The target is the IrrE N-terminal-like domain-containing protein from Selenomonadaceae.

Target sequence: MRKNIKLRVKNLVNKYQTADPFALAKELDVNILYVPLPEKIRGILVRVLRKKTILLNDKLNYEAQKIVICHELGHVRMHWHAGYFFQHEGIYYSPARYECEANEFAIHLLNYSSDFIYDKDYILEVLAKENPNPYEVHKIINALMQIENI

Starting minibinder, the first template: SEEEDEEDLDEEEEAGAKSSLPEFGELLMRKGFSKLGALFIIMLNIPILKFLASQGNKKAARIYERHKREMQQ

Computed backbone of the complex, before any changes:
């Protein structure tokens, strides 16, 4: 059976009485860490010691941050094993089906509030990304190790 | 298979908590990760452990300090 993603979003919002992605991340015990990621990488969900952390591109404007967080929360809610996916070759990999589901989750969650309606094409443009290659993963690790306040 | 993947990650994290960095790398390769993949897991864990320690996670702090000392040698 296909997931009823709209219903999952409704249940999440009802449980915590908010559609704000920052508040939901806090309720779900998901950390947010701002990182100077490569331009084409908006955010990465990682898992260490069973704690999930969103590595968020520090160049994103506020609207883009909300969109990316909603997408990563989709992984948290529907892909319970989500986080750190190094398979063969050390390449970070997220199945296309899971990315499509997370995108759908983000569309429903972002448009749940009556205060602001996001254009679907704009949401998908912000979420367009490629998986990092091994060289980009190395750059991400170096950037993380150089953050003074981490 | 998804639940099995989560259990494998928990085992790897527990093994990393008890092992030196070279021992952790060998354990990951025995579990089927490539040498490059094992290195990336180890290197990514270190800054995230530091971040978790800054948030008050005592286990993360202990592991981070051990790895920090190992890297200085």
């Amino acid at each position: 059976m296909r997931k009823n993603i709209k219903l999952r979003v409704k249940n999440l919002v009802n449980k915590y009485q908010t559609a704000d992605p920052f508040a939901l991340a806090k309720e779900l015990d998901v950390n947010i860490l701002y990182v100077p990621l490569p331009e084409k990488i908006r955010g990465i969900l990682v898992r260490v010691l069973r704690k999930k952390t969103i590595l968020l591109n520090d160049k994103l404007n506020y609207e883009a941050q909300k969109i990316v967080i909603c997408h990563e929360l989709g992984h948290v809610r529907m892909h319970w094993h989500a986080g750190y996916f190094f398979q063969h070759e050390g390449i970070y990999y997220s199945p296309a089906r899971y990315e499509c589901e997370a995108n759908e989750f983000a569309i429903h969650l972002l448009n749940y509030s009556s205060d602001f309606i996001y254009d679907k094409d704009y949401i998908l443009e912000v979420l367009a990304k490629e998986n990092p290659n091994p060289y980009e993963v190395h750059k991400i690790i170096n950037a993380l190790m150089q953050i003074e306040n981490i | 298979s998804e639940e099995e993947d989560e259990e494998d990650l928990d085992e790897e994290e527990e093994a990393g908590a008890k092992s030196s960095l070279p021992e952790f790398g060998e354990l990951l390769m025995r579990k089927g990760f490539s040498k490059l993949g094992a290195l990336f897991i180890i290197m990514l864990n270190i800054p995230i452990l530091k971040f978790l320690a800054s948030q008050g996670n005592k286990k993360a702090a202990r592991i981070y300090e051990r790895h920090k000392r190992e890297m200085q040698q």

All structures and binding effects described here are model predictions, and experiments might show something different.

## Mutant 1: M43I/K50W

The double swap M43I/K50W makes the binder less likely to bind, by the model. Both positions lie in binder helix 3, where M43 rests against target I141, and K50 lies along target I150 and hydrogen-bonds to its backbone. The mutant cannot be placed reliably, so its new contacts are unknown, and neither swap can be blamed alone. The template is kept.

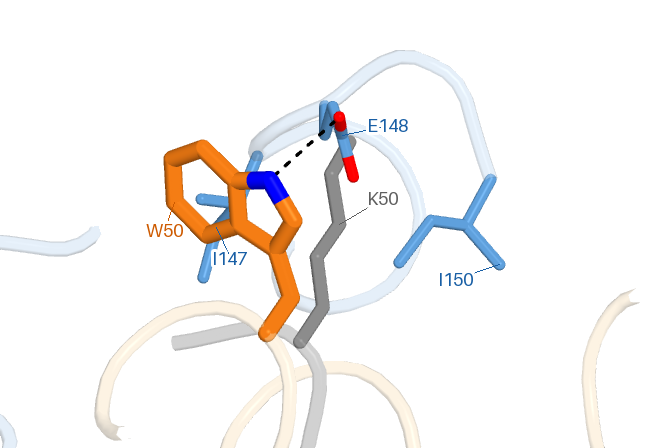
K50W near target I147, E148 and I150, with the old side chain in gray, the new one in orange and target residues in blue. Each close-up shows one of several predicted models, with close polar atoms joined by dashes; the description keeps to bonds found in a majority of the models.

## Mutant 2: L36E

With L36E, the predicted likelihood of binding is about unchanged. The leucine, in helix 3, contacts target P134, whereas the glutamate only grazes target Y92. Elsewhere, binder S54 meets target I150. The P134 contact appears to contribute little in this template, which stays in place.

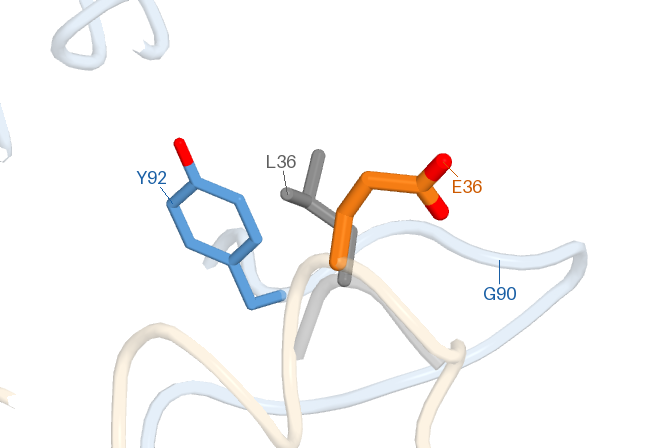
L36E beside target G90 and Y92, with the old binder overlaid on the new pose.

## Mutant 3: F51M

The F51M mutant is about as likely to bind as the template, by the model, and is not carried forward. The helix 3 phenylalanine covers target N31, L33, T53 and I150, of which methionine keeps only N31. The binder also shifts: its L36, F40 and M43 reach target V137, I140 and M145 respectively, while its P47 leaves target M145 and its K50 no longer lies against target I150. These gains and losses may roughly cancel.

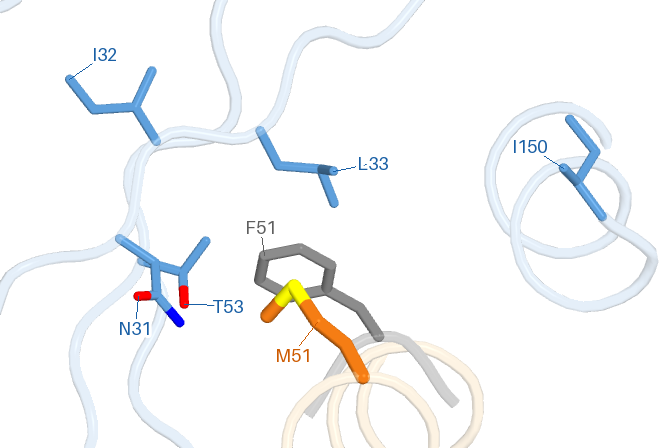
F51M among target N31, I32, L33, T53 and I150.

## Mutant 4: L36A

L36A makes no real difference to the modelled chance of binding. Alanine gives up the leucine's contact with target P134 and finds no lasting partner. Together with L36E, this suggests that the starting pose asks little of position 36. The starting design remains the template.

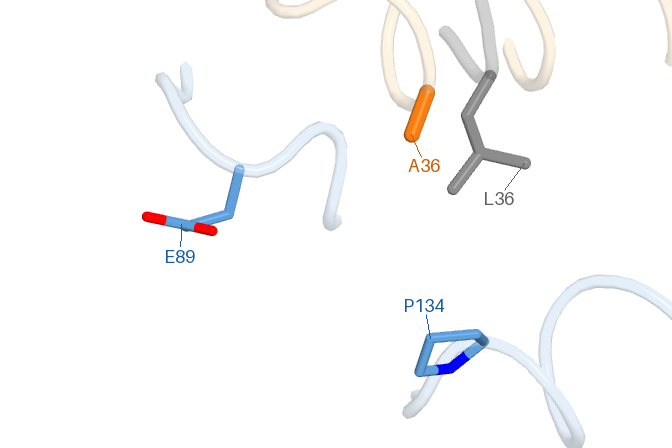
L36A near target E89 and P134.

## Mutant 5: E4L/E12I

By the model, E4L/E12I is far more likely to bind. Neither glutamate holds a stable contact with the target, but L4, in a binder loop, now lies against target Y92, and I12, in helix 1, against target Y84. The pose moves, bringing binder L9 onto target W80 and binder E13 against target R50, while the salt bridge from binder D10 to target R47 is lost.

Aliphatic side chains plausibly suit these aromatic rings better than carboxylates, which are costly to strip of water, although the share of each swap is unknown. This mutant becomes the template.

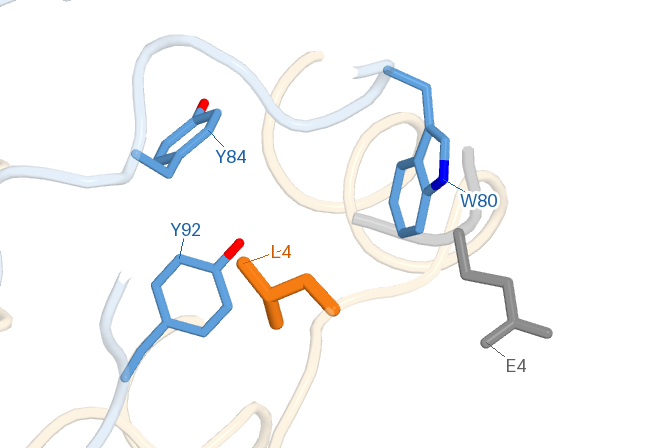
E4L with target W80, Y84 and Y92, the old binder superimposed on the new pose.

## Mutant 6: I48V

I48V yields a binder that the model finds far more likely to bind than the new template. In helix 3, the isoleucine contacts target V46 and V48, while the valine, a methylene group smaller, sits against target V48 and T53. The binder settles differently: its D10 regains the salt bridge to target R47, and its L36 reaches target V137 and H138. In exchange, binder P47 leaves target L144, and binder L52 leaves target V48 and K51.

The smaller side chain may let the whole helix seat better, with effects well beyond the swap. The template now carries E4L/E12I/I48V.

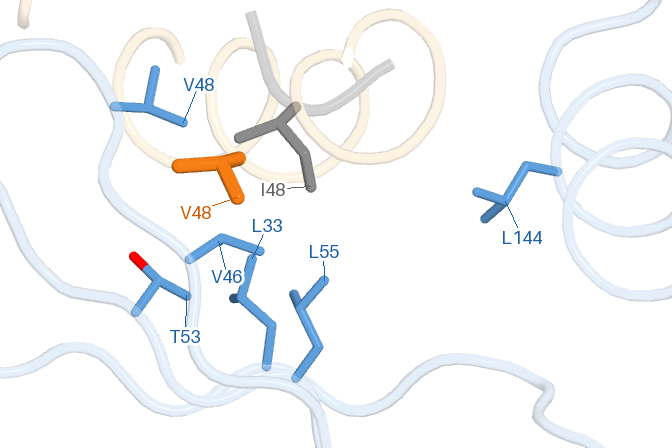
Binder swap I48V amid target L33, V46, V48, T53, L55 and L144.

## Mutant 7: E2R

Predicted binding is about equally likely after E2R. The glutamate, in the binder's N-terminal loop, has no persistent partner, and the arginine forms a hydrogen bond with target Q87. That bond joins backbone to backbone and makes no direct use of the new charge, which may be why the reversal matters so little. The swap is not retained.

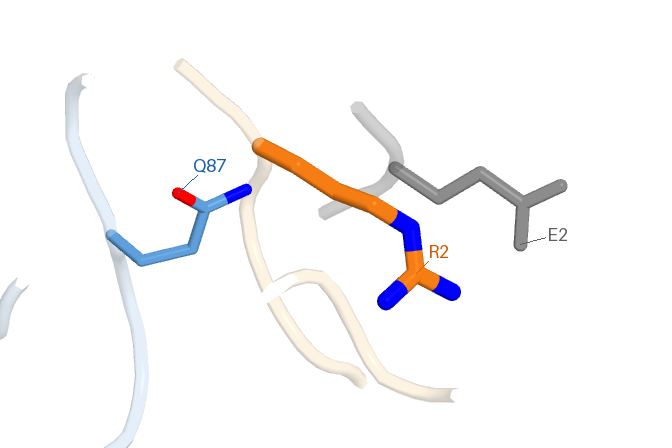
E2R next to target Q87, with the old binder placed over the new pose.

## Mutant 8: F33W/G37W

The pair F33W/G37W lowers the likelihood of binding, by the model. Binder loop residue 33 trades target F86 for F85 and Y92. In helix 3, G37 only brushes target F86, whereas W37 spreads over target G90, I91, Y92, P132 and V137. Binder E13 also moves its packing from target R47 to L49.

The added contacts do not explain the decline, though the bulky rings may be hard to accommodate beside this target loop. The template stands.

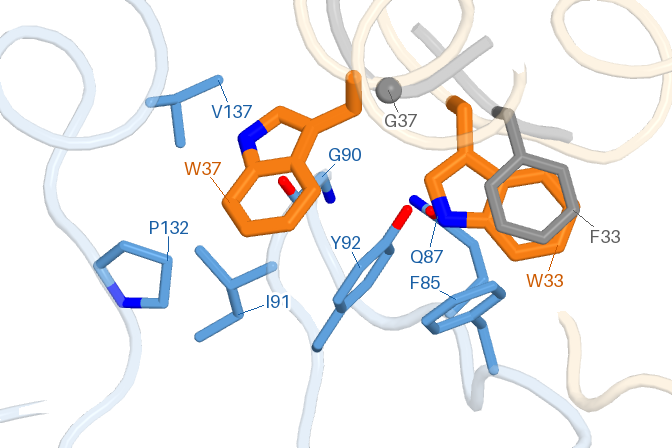
G37W and F33W with target F85, Q87, G90, I91, Y92, P132 and V137.

## Mutant 9: K59I

K59I leaves the binder far less likely to bind, by the model, and is dropped. The lysine, in helix 4, leans on target L49, as do binder L49 and I63. No dependable pose emerges for the mutant, so the cause is uncertain. A long, flexible side chain that can touch leucine while keeping its charge in water may fit here better than a short, branched one.

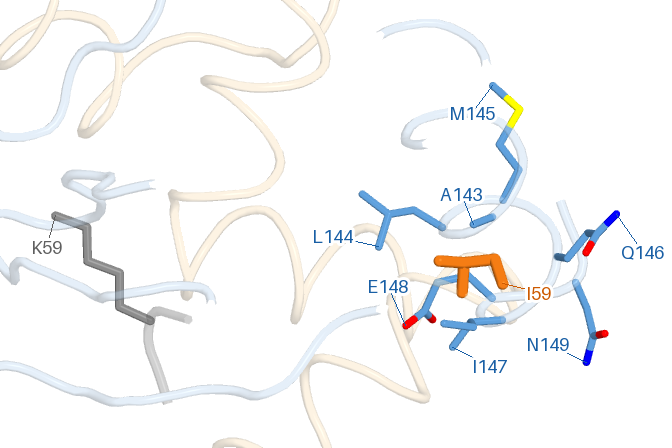
K59I, with the mutant overlaid on the earlier design's pose and target residues A143 to N149 drawn.

## Mutant 10: F40V

The model rates F40V less likely to bind. From helix 3, the phenylalanine spans a nonpolar patch made of target P132, V137, I140 and I141. Valine keeps only I141 of these and picks up target I91, while binder L44 gains target L144. The loss probably reflects the surface that a small side chain leaves uncovered. F40 stays in the template.

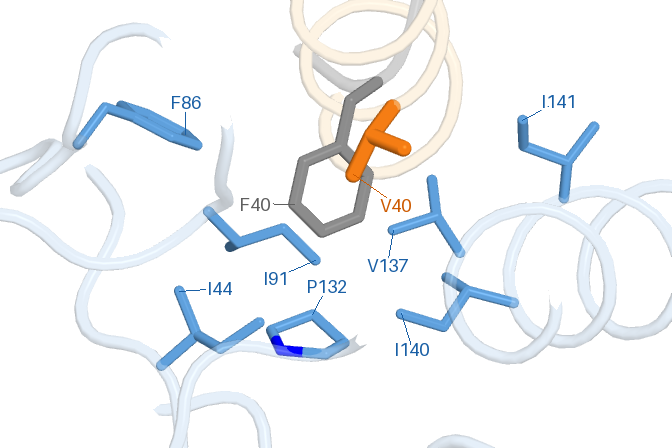
F40V among target I44, F86, I91, P132, V137, I140 and I141.

## Mutant 11: I12L/L36H

Binding becomes less likely with I12L/L36H, according to the model. Binder I12 has no stable contact in the present pose, and L12 reaches target Y84. Binder L36 nestles against target P134, V137 and H138, but histidine merely skims V137, H138 and I141. The salt bridge from binder K68 to target E148 also disappears.

Looser packing by the more polar histidine is a reasonable explanation, but the swaps are not tested separately. Neither is kept.

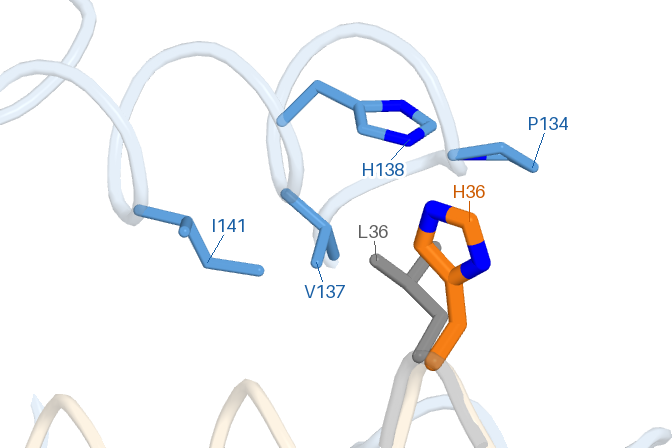
L36H facing target P134, V137, H138 and I141.

## Mutant 12: L39I

L39I is neither clearly more nor clearly less likely to bind, by the model. Both isomers reach from helix 3 to target I141, so this contact seems indifferent to where the side chain branches. The template keeps its leucine.

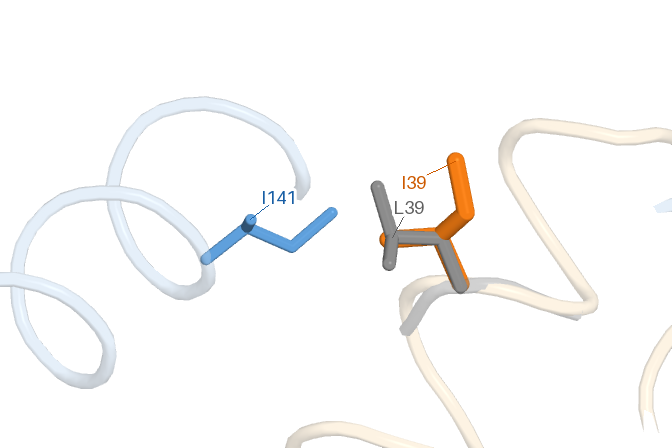
L39I against target I141.

## Mutant 13: L36E/M43G

With L36E/M43G, the modelled chance of binding falls sharply. Glutamate loses the leucine's hold on target P134, V137 and H138. Binder M43 lies across target I141, L144 and M145, whereas glycine scarcely reaches I141. Binder L39 and F40 also lose some packing, though binder L44, I46 and P47 gain some.

Both swaps withdraw nonpolar surface from the same target helix, and glycine may also destabilize the binder's own helix. Their separate costs are unknown, and the template is unchanged.

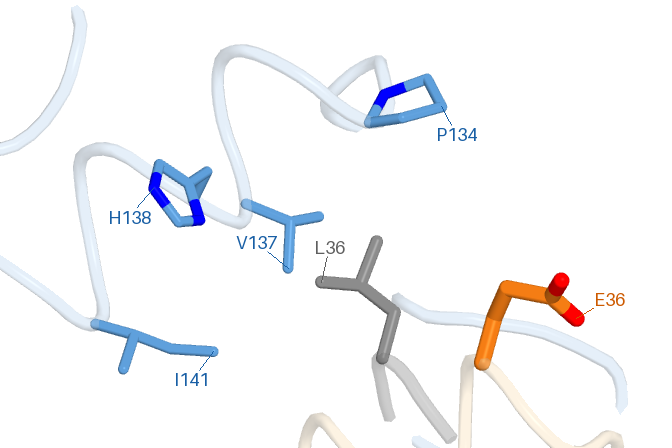
L36E opposite target P134, V137, H138 and I141.

## Mutant 14: E13L/M43W

A binder carrying E13L/M43W is far less likely to bind, by the model. In helix 1, E13 forms a salt bridge with target R47 and a hydrogen bond to the backbone of target R50. Leucine can make neither and finds no steady partner, and the bridge from binder D10 to target R47 goes too. Binder W43 keeps the methionine's contacts with target I141, L144 and M145 and adds E148 and I150.

The broken polar network is a likely cause, but crowding by tryptophan cannot be excluded. Both swaps are set aside.

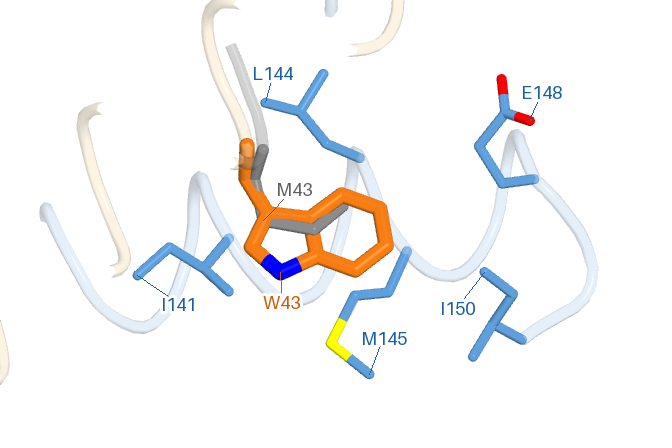
M43W alongside target I141, L144, M145, E148 and I150.

## Mutant 15: I46Y

I46Y leaves the predicted likelihood of binding much as it was. The helix 3 isoleucine touches target E148, and tyrosine extends this to I150. Binder Q72 also meets target I150 and hydrogen-bonds to the backbone of target N149. Extra contacts at this end of the target chain, which may be mobile, seem to add little. The template retains I46.

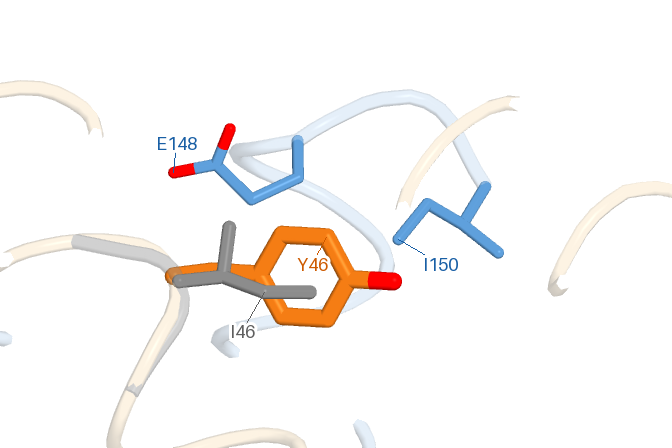
I46Y beside target E148 and I150.

## Mutant 16: L36E/V48I

By the model, L36E/V48I is less likely to bind than the template. Binder E36 again fails to replace the leucine's contacts with target P134, V137 and H138. The restored isoleucine touches target V46 and V48 in place of V48 and T53, and the pose shifts, breaking the salt bridge from binder D10 to target R47. The result agrees with the earlier advantage of valine, although L36E may contribute as well.

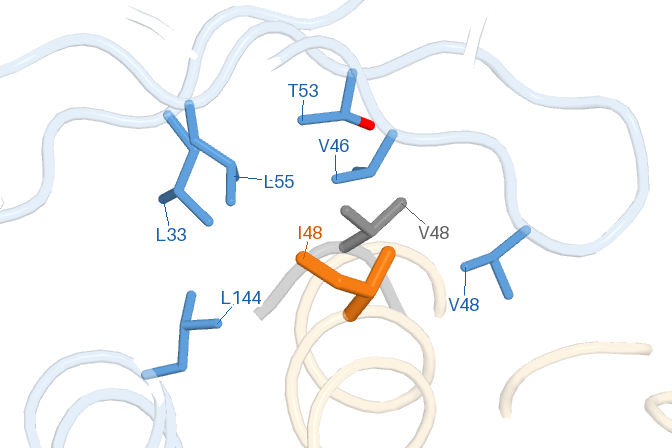
Binder swap V48I surrounded by target L33, V46, V48, T53, L55 and L144.

## What the target wants from a binder

The best design is mutant 6, which carries E4L/E12I/I48V. It has a confidently predicted interface and is far more likely to bind than the start, by the model.

Final sequence: SEELDEEDLDEIEEAGAKSSLPEFGELLMRKGFSKLGALFIIMLNIPVLKFLASQGNKKAARIYERHKREMQQ

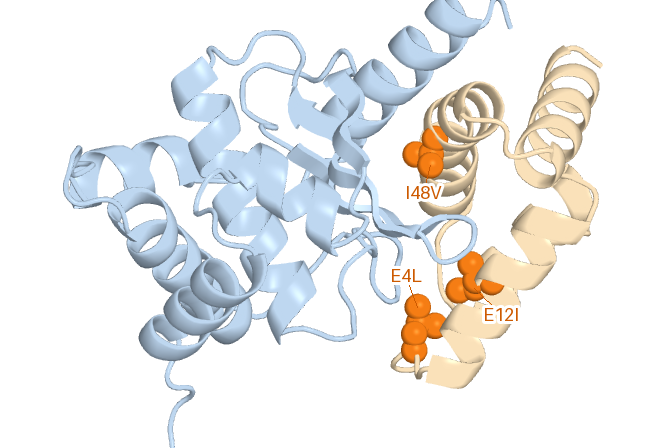
The whole final complex, with the target in pale blue, the binder in pale orange and side chains that differ from the start as orange spheres.

The predictions favor a nonpolar face on binder helix 3, with side chains sized to their sites. Position 40 prefers phenylalanine to valine over target P132, V137, I140 and I141, while position 48 prefers valine to isoleucine against the target's strands. Binder L36 and M43 appear to help cover the target helix, though the evidence comes from paired swaps, and L36 is dispensable in the starting pose.

Around this face, the predictions favor acidic binder residues at 10 and 13, facing target R47 and R50, and lysine over isoleucine at 59, beside target L49. Leucine at 4 and isoleucine at 12 are jointly preferred to glutamates, even though neither keeps a steady contact in the final pose. Binder positions 2, 39, 46 and 51 tolerate the swaps tried.

The changes to avoid, by the model, are those that strip nonpolar cover from the target helix or break the salt bridges to its arginines. Added bulk is no sure gain either: every pair of swaps that introduces tryptophan fares worse, even where the ring touches more of the target.